Designing an antibody against a YaaL family protein

How does an antibody grip a surface that is both oily and charged? This site on a YaaL family protein from Bacillaceae is mostly helical, with aromatic and aliphatic side chains among lysines, acids and amides. A binder must cover the nonpolar parts without stranding polar groups away from water. Nothing here is measured: all structures and effects on binding are computed.

The target sequence is MISFNKKRKLRKEYDGMLIDQINESKKDWAMKQKFVDHSLDPSMELINEMNIAEAKYYFLLKEAKYRNIKTILGR

The starting antibody Fv is VH: EVQLVESGGGLVKPGGSLRLSCAASGFTLSDYFTNWVRQAPGKGLEWVGRIDPKAFGGPTDYAAPVKGRFTISRDDSKNTLYLQMNSLKSEDTAVYYCTTNLDNNYSPFALDYWGQGTLVTVSS VL: QSVLTQPPSVSGAPGQRVTISCTGSSSNIGPGGSVYWYQQLPGTAPKLIIYGNILRASGVPDRFSASKSGPSASLAITGLQAEDEADYYCQSGDFGLDPTVVFGTGTKVTVL

This is the structural model for those sequences.
Amino acid sequence: MISFNKKRKLRKEYDGMLIDQINESKKDWAMKQKFVDHSLDPSMELINEMNIAEAKYYFLLKEAKYRNIKTILGR
Amino acid sequence: EVQLVESGGGLVKPGGSLRLSCAASGFTLSDYFTNWVRQAPGKGLEWVGRIDPKAFGGPTDYAAPVKGRFTISRDDSKNTLYLQMNSLKSEDTAVYYCTTNLDNNYSPFALDYWGQGTLVTVSS
Amino acid sequence: QSVLTQPPSVSGAPGQRVTISCTGSSSNIGPGGSVYWYQQLPGTAPKLIIYGNILRASGVPDRFSASKSGPSASLAITGLQAEDEADYYCQSGDFGLDPTVVFGTGTKVTVL
């Protein structure tokens, strides 16, 4: 589960950092998907890394929604 | 043994209300993403909504056709998921499934355990 | 509401290969969203068979395989058997303003 420290770091004055984290997490997730998709026999560790990256992106988007940062989420 | 058992379906007139239950056993429901998915007779699967784990405060998300009419909640002391359906319409007629990501807990979109479903019929 | 597009049906003789396409958009499969596949036997609840684009769920035979390219995904069944006759659904997260879930329109596989 995501730690309380990640939730505590999400503050209004740090909205720009949240946007950067969202963009970085999306790139990381996309890269890991490519590794899994192009692997002949992907390891359990690689699969877990991909799933964790997707979850991270999900939770960052949910945090941005909680902070009401709708226009920045790439719409 | 892991189980999800839906109940509370039945016949209801348009504009009416109904509350569905999904009793979980063999695991702690509030640790996982839990969803309602529906299937109209002879039709495909349609996601209804989700409640997030307790650790993340349990926020909910809904499909557009049900926003404002349906409410998902969870009673952790009863290990039970609920779907409160208000202002029911004929297009809400479906088998309603509860489902969770128990086996793929890193994946908020995996639907790997399903109940048997409960039928809701909205008809005059 | 967004939906993933699948052919309504495919058919094959026992032992043959069938494929089921699944086409999404820029808010789901297209941006790298993970694709899941479900088998629904007649009169039963759906069962997860593929997760994470290409990975077989526990107990799923290796004659089931999946792939993803851009906004499209595909499920293949080789060595088609009578028990494979079912409805198949793809599914993805949809990363619009709210993270939601979208299913494909469903494909009936018929074994001739």

Numbering is sequential along each chain. Antibody residues carry HC or LC, for heavy or light chain, and unprefixed residues are the target's. Each variant is compared with the parent sequence, the best design so far.

Do LC glycine 33 to alanine and LC proline 99 to isoleucine damage binding? They don't; predicted binding improves. LC Ala33 rests against Trp29, which the glycine only grazes, and LC Ile99 meets Tyr58 and Leu61 where the proline meets Tyr58 and Lys62. LC Ser34 gains hydrogen bonds to Asn51 and Glu54, while LC Asn53 loses one to Asp37. Added nonpolar contact plausibly helps, though neither substitution can be credited alone. Both enter the parent sequence.

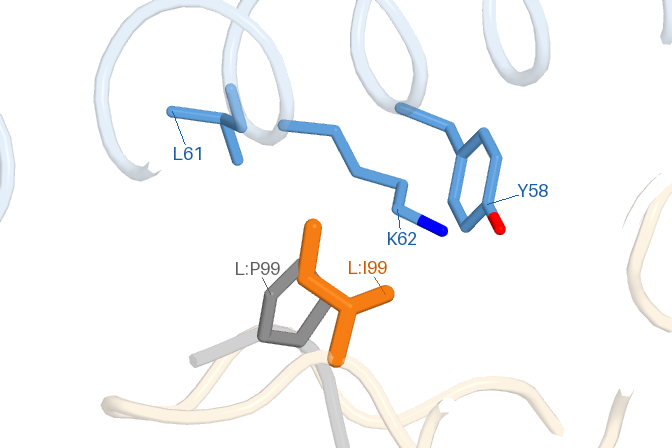
LC proline 99 to isoleucine, with the old side chain gray, the new one orange, and target Tyr58, Leu61 and Lys62 blue. In every panel, a dashed line is a polar contact in that particular model; the text goes by what most predictions agree on, which may be fewer bonds.

With HC phenylalanine 56 to leucine, HC phenylalanine 109 to glycine and LC phenylalanine 95 to isoleucine, would binding suffer? Yes, it is predicted to suffer badly. In the parent sequence, these rings cover Phe59, Tyr58, Trp29 and their neighbors. The variant has no reliable bound structure, so lost aromatic packing is only a likely explanation.

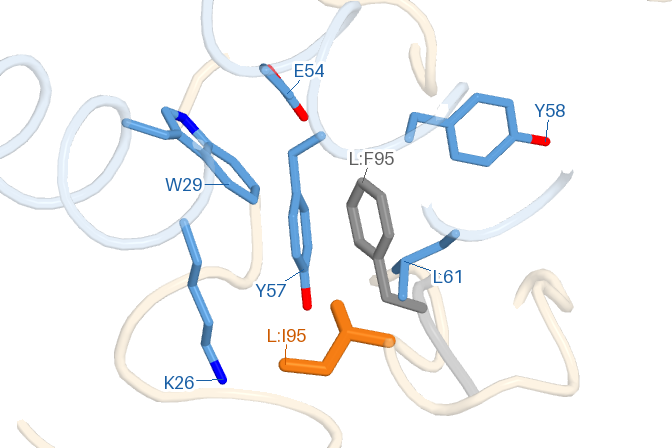
LC phenylalanine 95 to isoleucine, near Trp29, Tyr57, Tyr58 and Leu61.

Is LC proline 31 to phenylalanine a gain, a loss or neutral for binding? It is a predicted gain. The proline hardly reaches Trp29, whereas LC Phe31 lies against Lys26, Trp29 and Tyr57. A broad ring seems to suit this aromatic patch, even though LC Ala33 loses its packing with Trp29 and LC Phe95 with Tyr58. The substitution is kept.

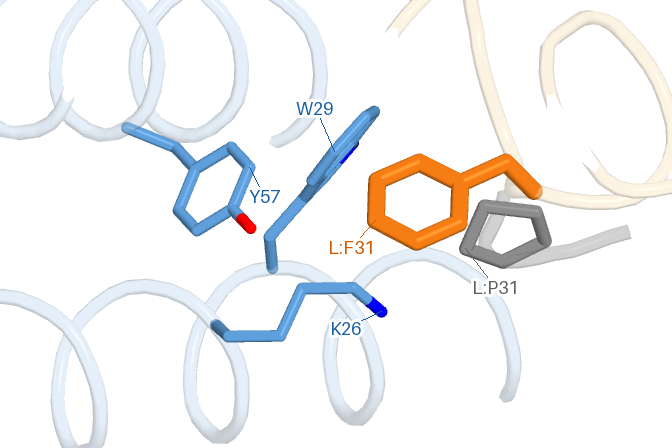
LC proline 31 to phenylalanine, with Lys26, Trp29 and Tyr57.

Does the HC asparagine 105 to glutamate variant lose affinity? Yes, computed affinity falls. Neither side chain touches the target consistently, so the contacts do not explain the loss.

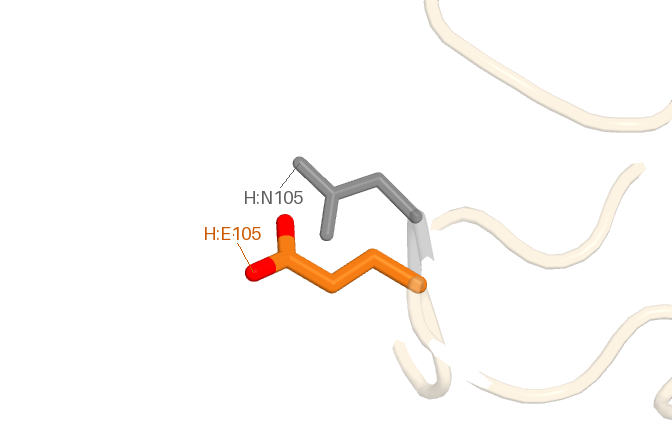
HC asparagine 105 to glutamate, with no target residue close enough to draw.

Do HC proline 108 to phenylalanine, HC phenylalanine 109 to tyrosine and LC isoleucine 99 to tryptophan damage binding? They do; predicted binding drops sharply. All three original residues sit against Tyr58, and each replacement is larger. Crowding is plausible, but the variant cannot be placed on the target with confidence.

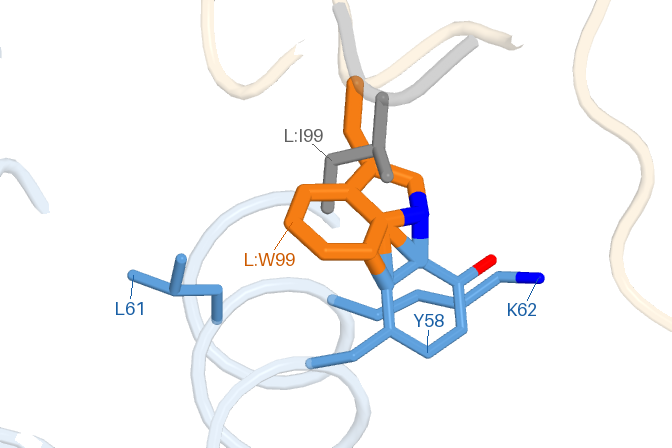
LC isoleucine 99 to tryptophan, with Tyr58, Leu61 and Lys62.

Would binding suffer from HC arginine 50 to tyrosine, LC phenylalanine 31 to threonine and LC serine 34 to asparagine? Yes, a large loss is predicted. In the parent sequence, HC Arg50 hydrogen-bonds to Tyr58, LC Phe31 covers the Trp29 patch, and LC Ser34 bonds to Asn51 and Glu54. With no dependable structure for the variant, the cause remains open.

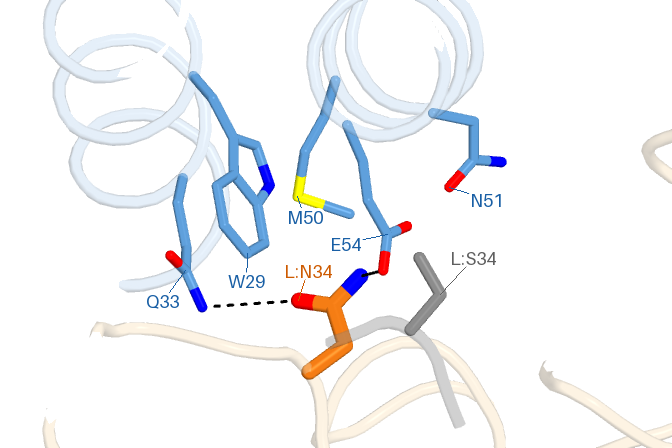
LC serine 34 to asparagine, near Gln33, Asn51 and Glu54.

Do HC phenylalanine 109 to isoleucine and LC phenylalanine 95 to leucine bring a gain, a loss or neither? They bring a predicted loss. HC Ile109 only skims Tyr58, where the ring presses on Glu54 and Tyr58. LC Leu95 keeps Trp29 and Tyr57 but trades Leu61 for Tyr58. The antibody shifts, losing the HC Arg50 hydrogen bond and HC Phe33 packing, which suggests that shape matters as well as hydrophobicity.

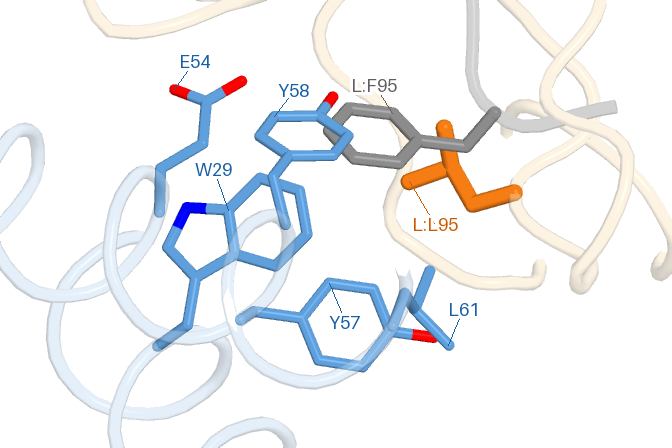
LC phenylalanine 95 to leucine, near Trp29, Tyr57, Tyr58 and Leu61.

Does a variant with HC phenylalanine 33 to leucine and HC phenylalanine 109 to isoleucine lose affinity? Yes, predicted affinity falls steeply. HC Leu33 keeps Tyr58 but loses Phe59, and HC Ile109 leaves Tyr58 and merely brushes Glu54. The smaller, branched side chains apparently cannot span what the flat rings cover.

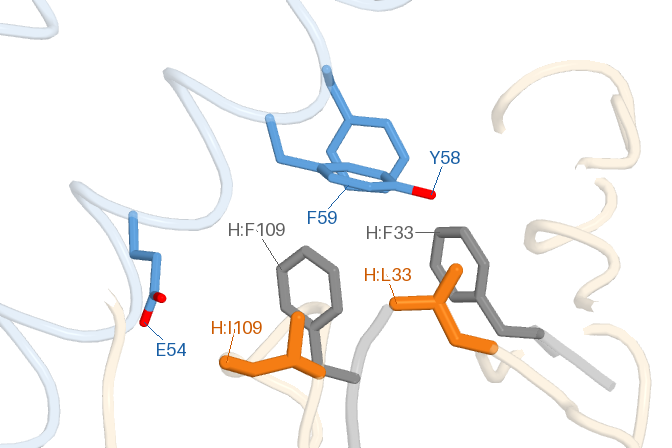
HC phenylalanine 33 to leucine and HC phenylalanine 109 to isoleucine, with Glu54, Tyr58 and Phe59.

Do LC glycine 52 to tyrosine, LC leucine 55 to phenylalanine and LC glycine 96 to arginine damage binding? They do; modelled binding weakens. LC Tyr52 gains packing against Ile47 and Asn51, LC Phe55 retains Met44 and Ile47, and LC Arg96 just reaches Arg75. However, HC Tyr106 loses Asn51 and LC Phe95 loses Leu61, so the added bulk may displace useful contacts.

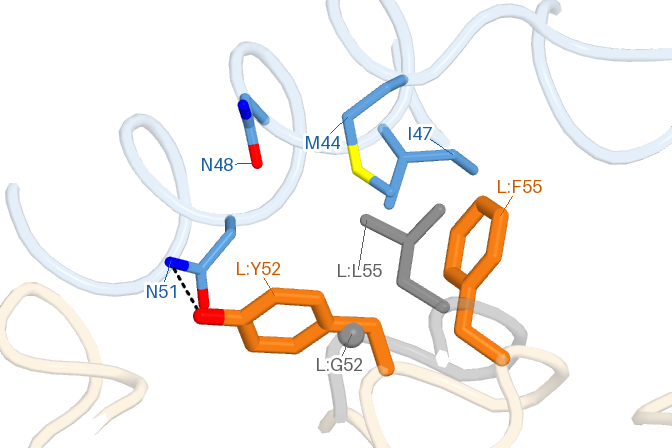
LC glycine 52 to tyrosine and LC leucine 55 to phenylalanine, near Met44, Ile47 and Asn51.

With HC aspartate 52 to valine, LC leucine 55 to methionine and LC aspartate 98 to asparagine, would binding suffer? Yes, it is expected to. HC Val52 meets Phe59 but gives up a hydrogen bond to Tyr58 and a salt bridge to Lys62. LC Asn98 loses the bridge to Lys65, and LC Met55 loses Met44. Removing two acids beside lysines is a likely cost.

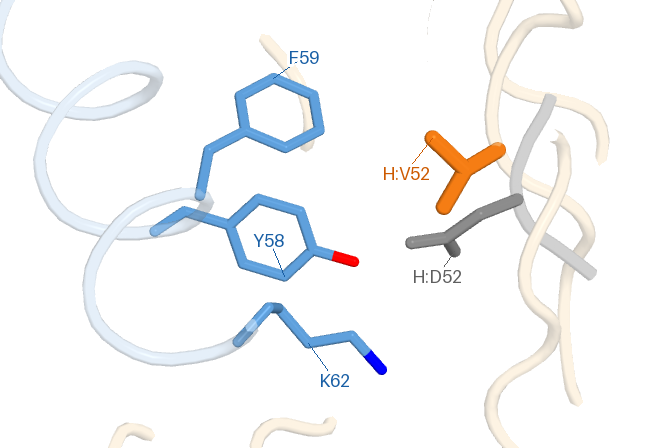
HC aspartate 52 to valine, with Tyr58, Phe59 and Lys62.

Is HC arginine 50 to methionine with LC phenylalanine 95 to valine a gain, a loss or neutral? It is a large predicted loss. Methionine cannot reproduce the arginine's hydrogen bond to Tyr58, and valine offers Trp29, Tyr57 and Leu61 less surface than the ring. Either could matter, but no trustworthy bound arrangement emerges.

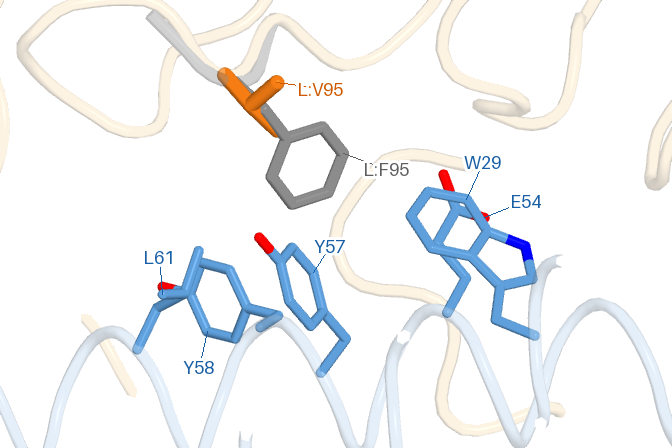
LC phenylalanine 95 to valine, laid onto the parent's pose near Trp29, Tyr57 and Leu61.

Does a variant with HC asparagine 105 to glutamate, LC isoleucine 54 to threonine and LC leucine 55 to glycine lose affinity? No, it gains predicted affinity. The smaller LC residues give up close packing with Pro42, Met44 and Ile47, while LC Tyr51 settles against Ile47. HC Glu105 still has no lasting contact. Since it is unfavorable alone, the LC trimming may be what helps, though the contacts do not clearly show why. All three are carried forward.

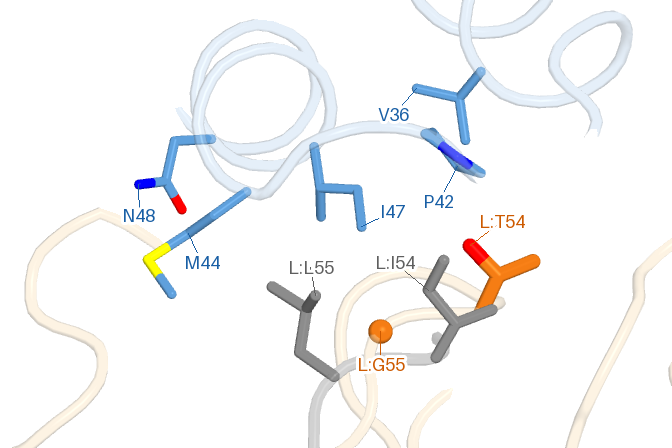
LC isoleucine 54 to threonine and LC leucine 55 to glycine, near Val36, Pro42, Met44 and Ile47.

Do HC phenylalanine 109 to asparagine and LC tyrosine 51 to histidine damage binding? They do; predicted binding suffers greatly. HC Asn109 loses Tyr58 and scarcely meets Glu54, while LC His51 contacts Met44 instead of Ile47. The missing HC ring is the likelier cause, given the earlier variants that lack it.

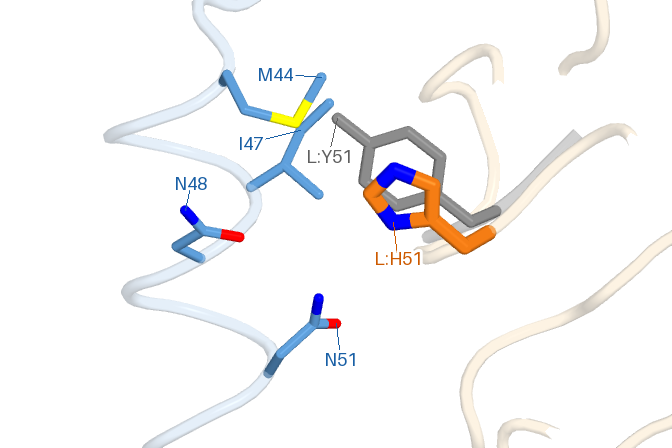
LC tyrosine 51 to histidine, near Met44 and Ile47.

Would binding suffer from LC phenylalanine 31 to glutamine and LC glycine 32 to leucine? Yes, computed binding declines. LC Gln31 stays against Lys26 but loses Trp29, Tyr57 and a backbone hydrogen bond. LC Leu32 keeps its backbone bond to Gln33 and adds packing with Lys26, Trp29, Ala30 and Gln33, which apparently cannot replace the ring.

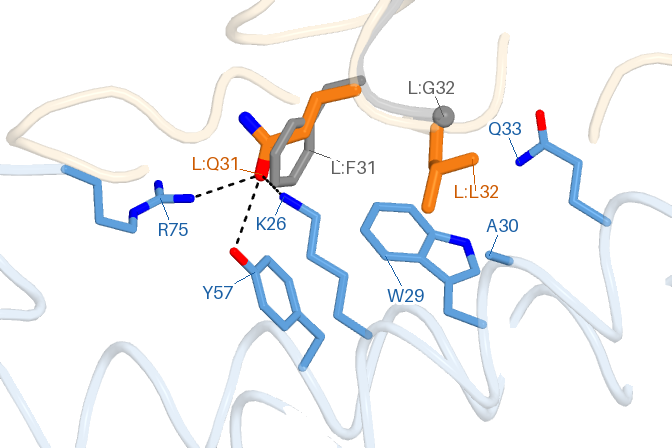
LC phenylalanine 31 to glutamine and LC glycine 32 to leucine, near Lys26, Trp29, Gln33 and Tyr57.

Do HC phenylalanine 33 to serine, HC lysine 54 to phenylalanine and HC tyrosine 106 to asparagine bring a gain, a loss or neither? They bring a large predicted loss. HC Ser33 gives up Tyr58 and Phe59, HC Asn106 loosens from Ile52, and HC position 54 has no stable contact either way. The antibody shifts and HC Asp52 loses its hydrogen bond, perhaps because two supporting rings are gone.

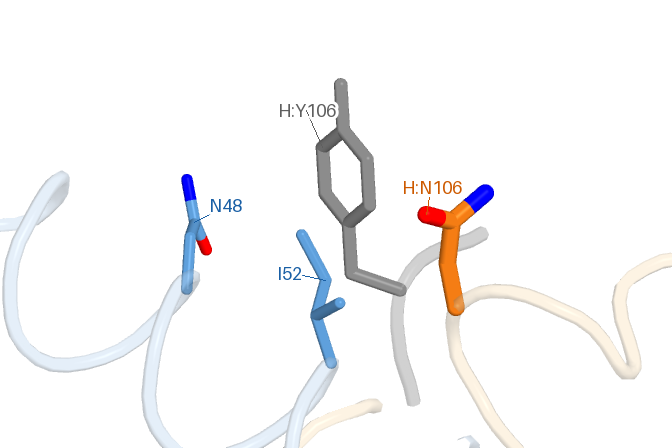
HC tyrosine 106 to asparagine, with Asn48 and Ile52.

Does a variant with HC phenylalanine 33 to tyrosine and LC tyrosine 51 to phenylalanine lose affinity? No, predicted affinity is roughly preserved. HC Tyr33 keeps Tyr58 but loses Phe59, while LC Phe51 keeps Ile47 and adds Met44. These ring exchanges may be tolerated or may offset each other. The parent sequence stays unchanged.

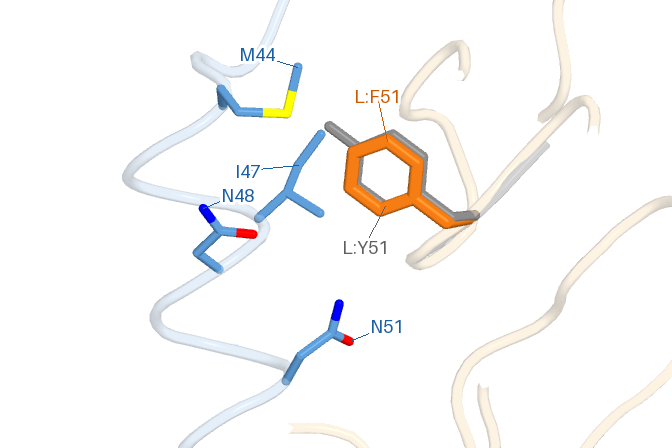
LC tyrosine 51 to phenylalanine, near Met44 and Ile47.

Do LC glycine 32 to arginine, LC phenylalanine 95 to tyrosine and LC aspartate 98 to tyrosine damage binding? They do; modelled binding is far weaker. LC Arg32 adds packing around Trp29 and LC Tyr95 adds a hydrogen bond to Glu54, but LC Tyr98 forfeits the Lys65 salt bridge and LC Ser34 loses its bond to Asn51. A more positive binder may suit this lysine-bearing surface poorly.

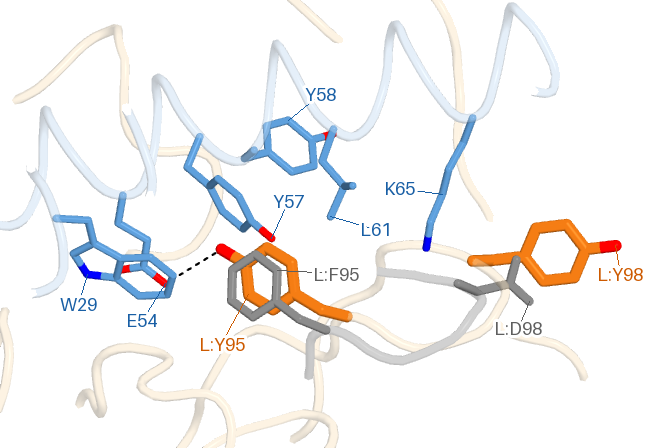
LC phenylalanine 95 to tyrosine and LC aspartate 98 to tyrosine, near Trp29, Glu54, Tyr57 and Lys65.

The best design overall carries HC Glu105 with LC Phe31, Ala33, Thr54, Gly55 and Ile99, all five on the light chain. It is predicted to bind far better than the start, with moderate confidence in its interface.

Its sequence is VH: EVQLVESGGGLVKPGGSLRLSCAASGFTLSDYFTNWVRQAPGKGLEWVGRIDPKAFGGPTDYAAPVKGRFTISRDDSKNTLYLQMNSLKSEDTAVYYCTTNLDNEYSPFALDYWGQGTLVTVSS VL: QSVLTQPPSVSGAPGQRVTISCTGSSSNIGFGASVYWYQQLPGTAPKLIIYGNTGRASGVPDRFSASKSGPSASLAITGLQAEDEADYYCQSGDFGLDITVVFGTGTKVTVL

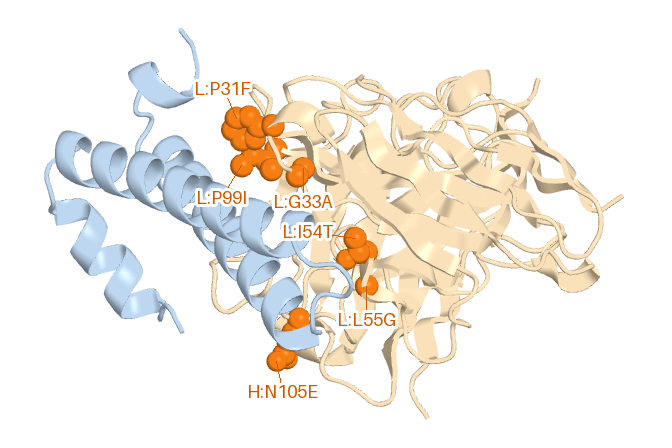
The final complex, with the target pale blue, the binder pale orange and the substituted side chains as orange spheres.

What, then, does this target want? The predictions favor aromatic rings on two patches: LC Phe31 and LC Phe95 against Trp29 and Tyr57, and HC Phe33, HC Phe56 and HC Phe109 around Tyr58 and Phe59. Only LC Phe31 has its benefit isolated; the others are inferred from combined substitutions. The predictions also favor acids at HC 52 and LC 98 facing Lys62 and Lys65, hydrogen bonds from HC Arg50 and LC Ser34, a medium aliphatic side chain at LC 99, and small residues at LC 54 and LC 55. They disfavor replacing the rings with smaller side chains, neutralizing the acids, and adding several bulky residues around Tyr58 or Ile47.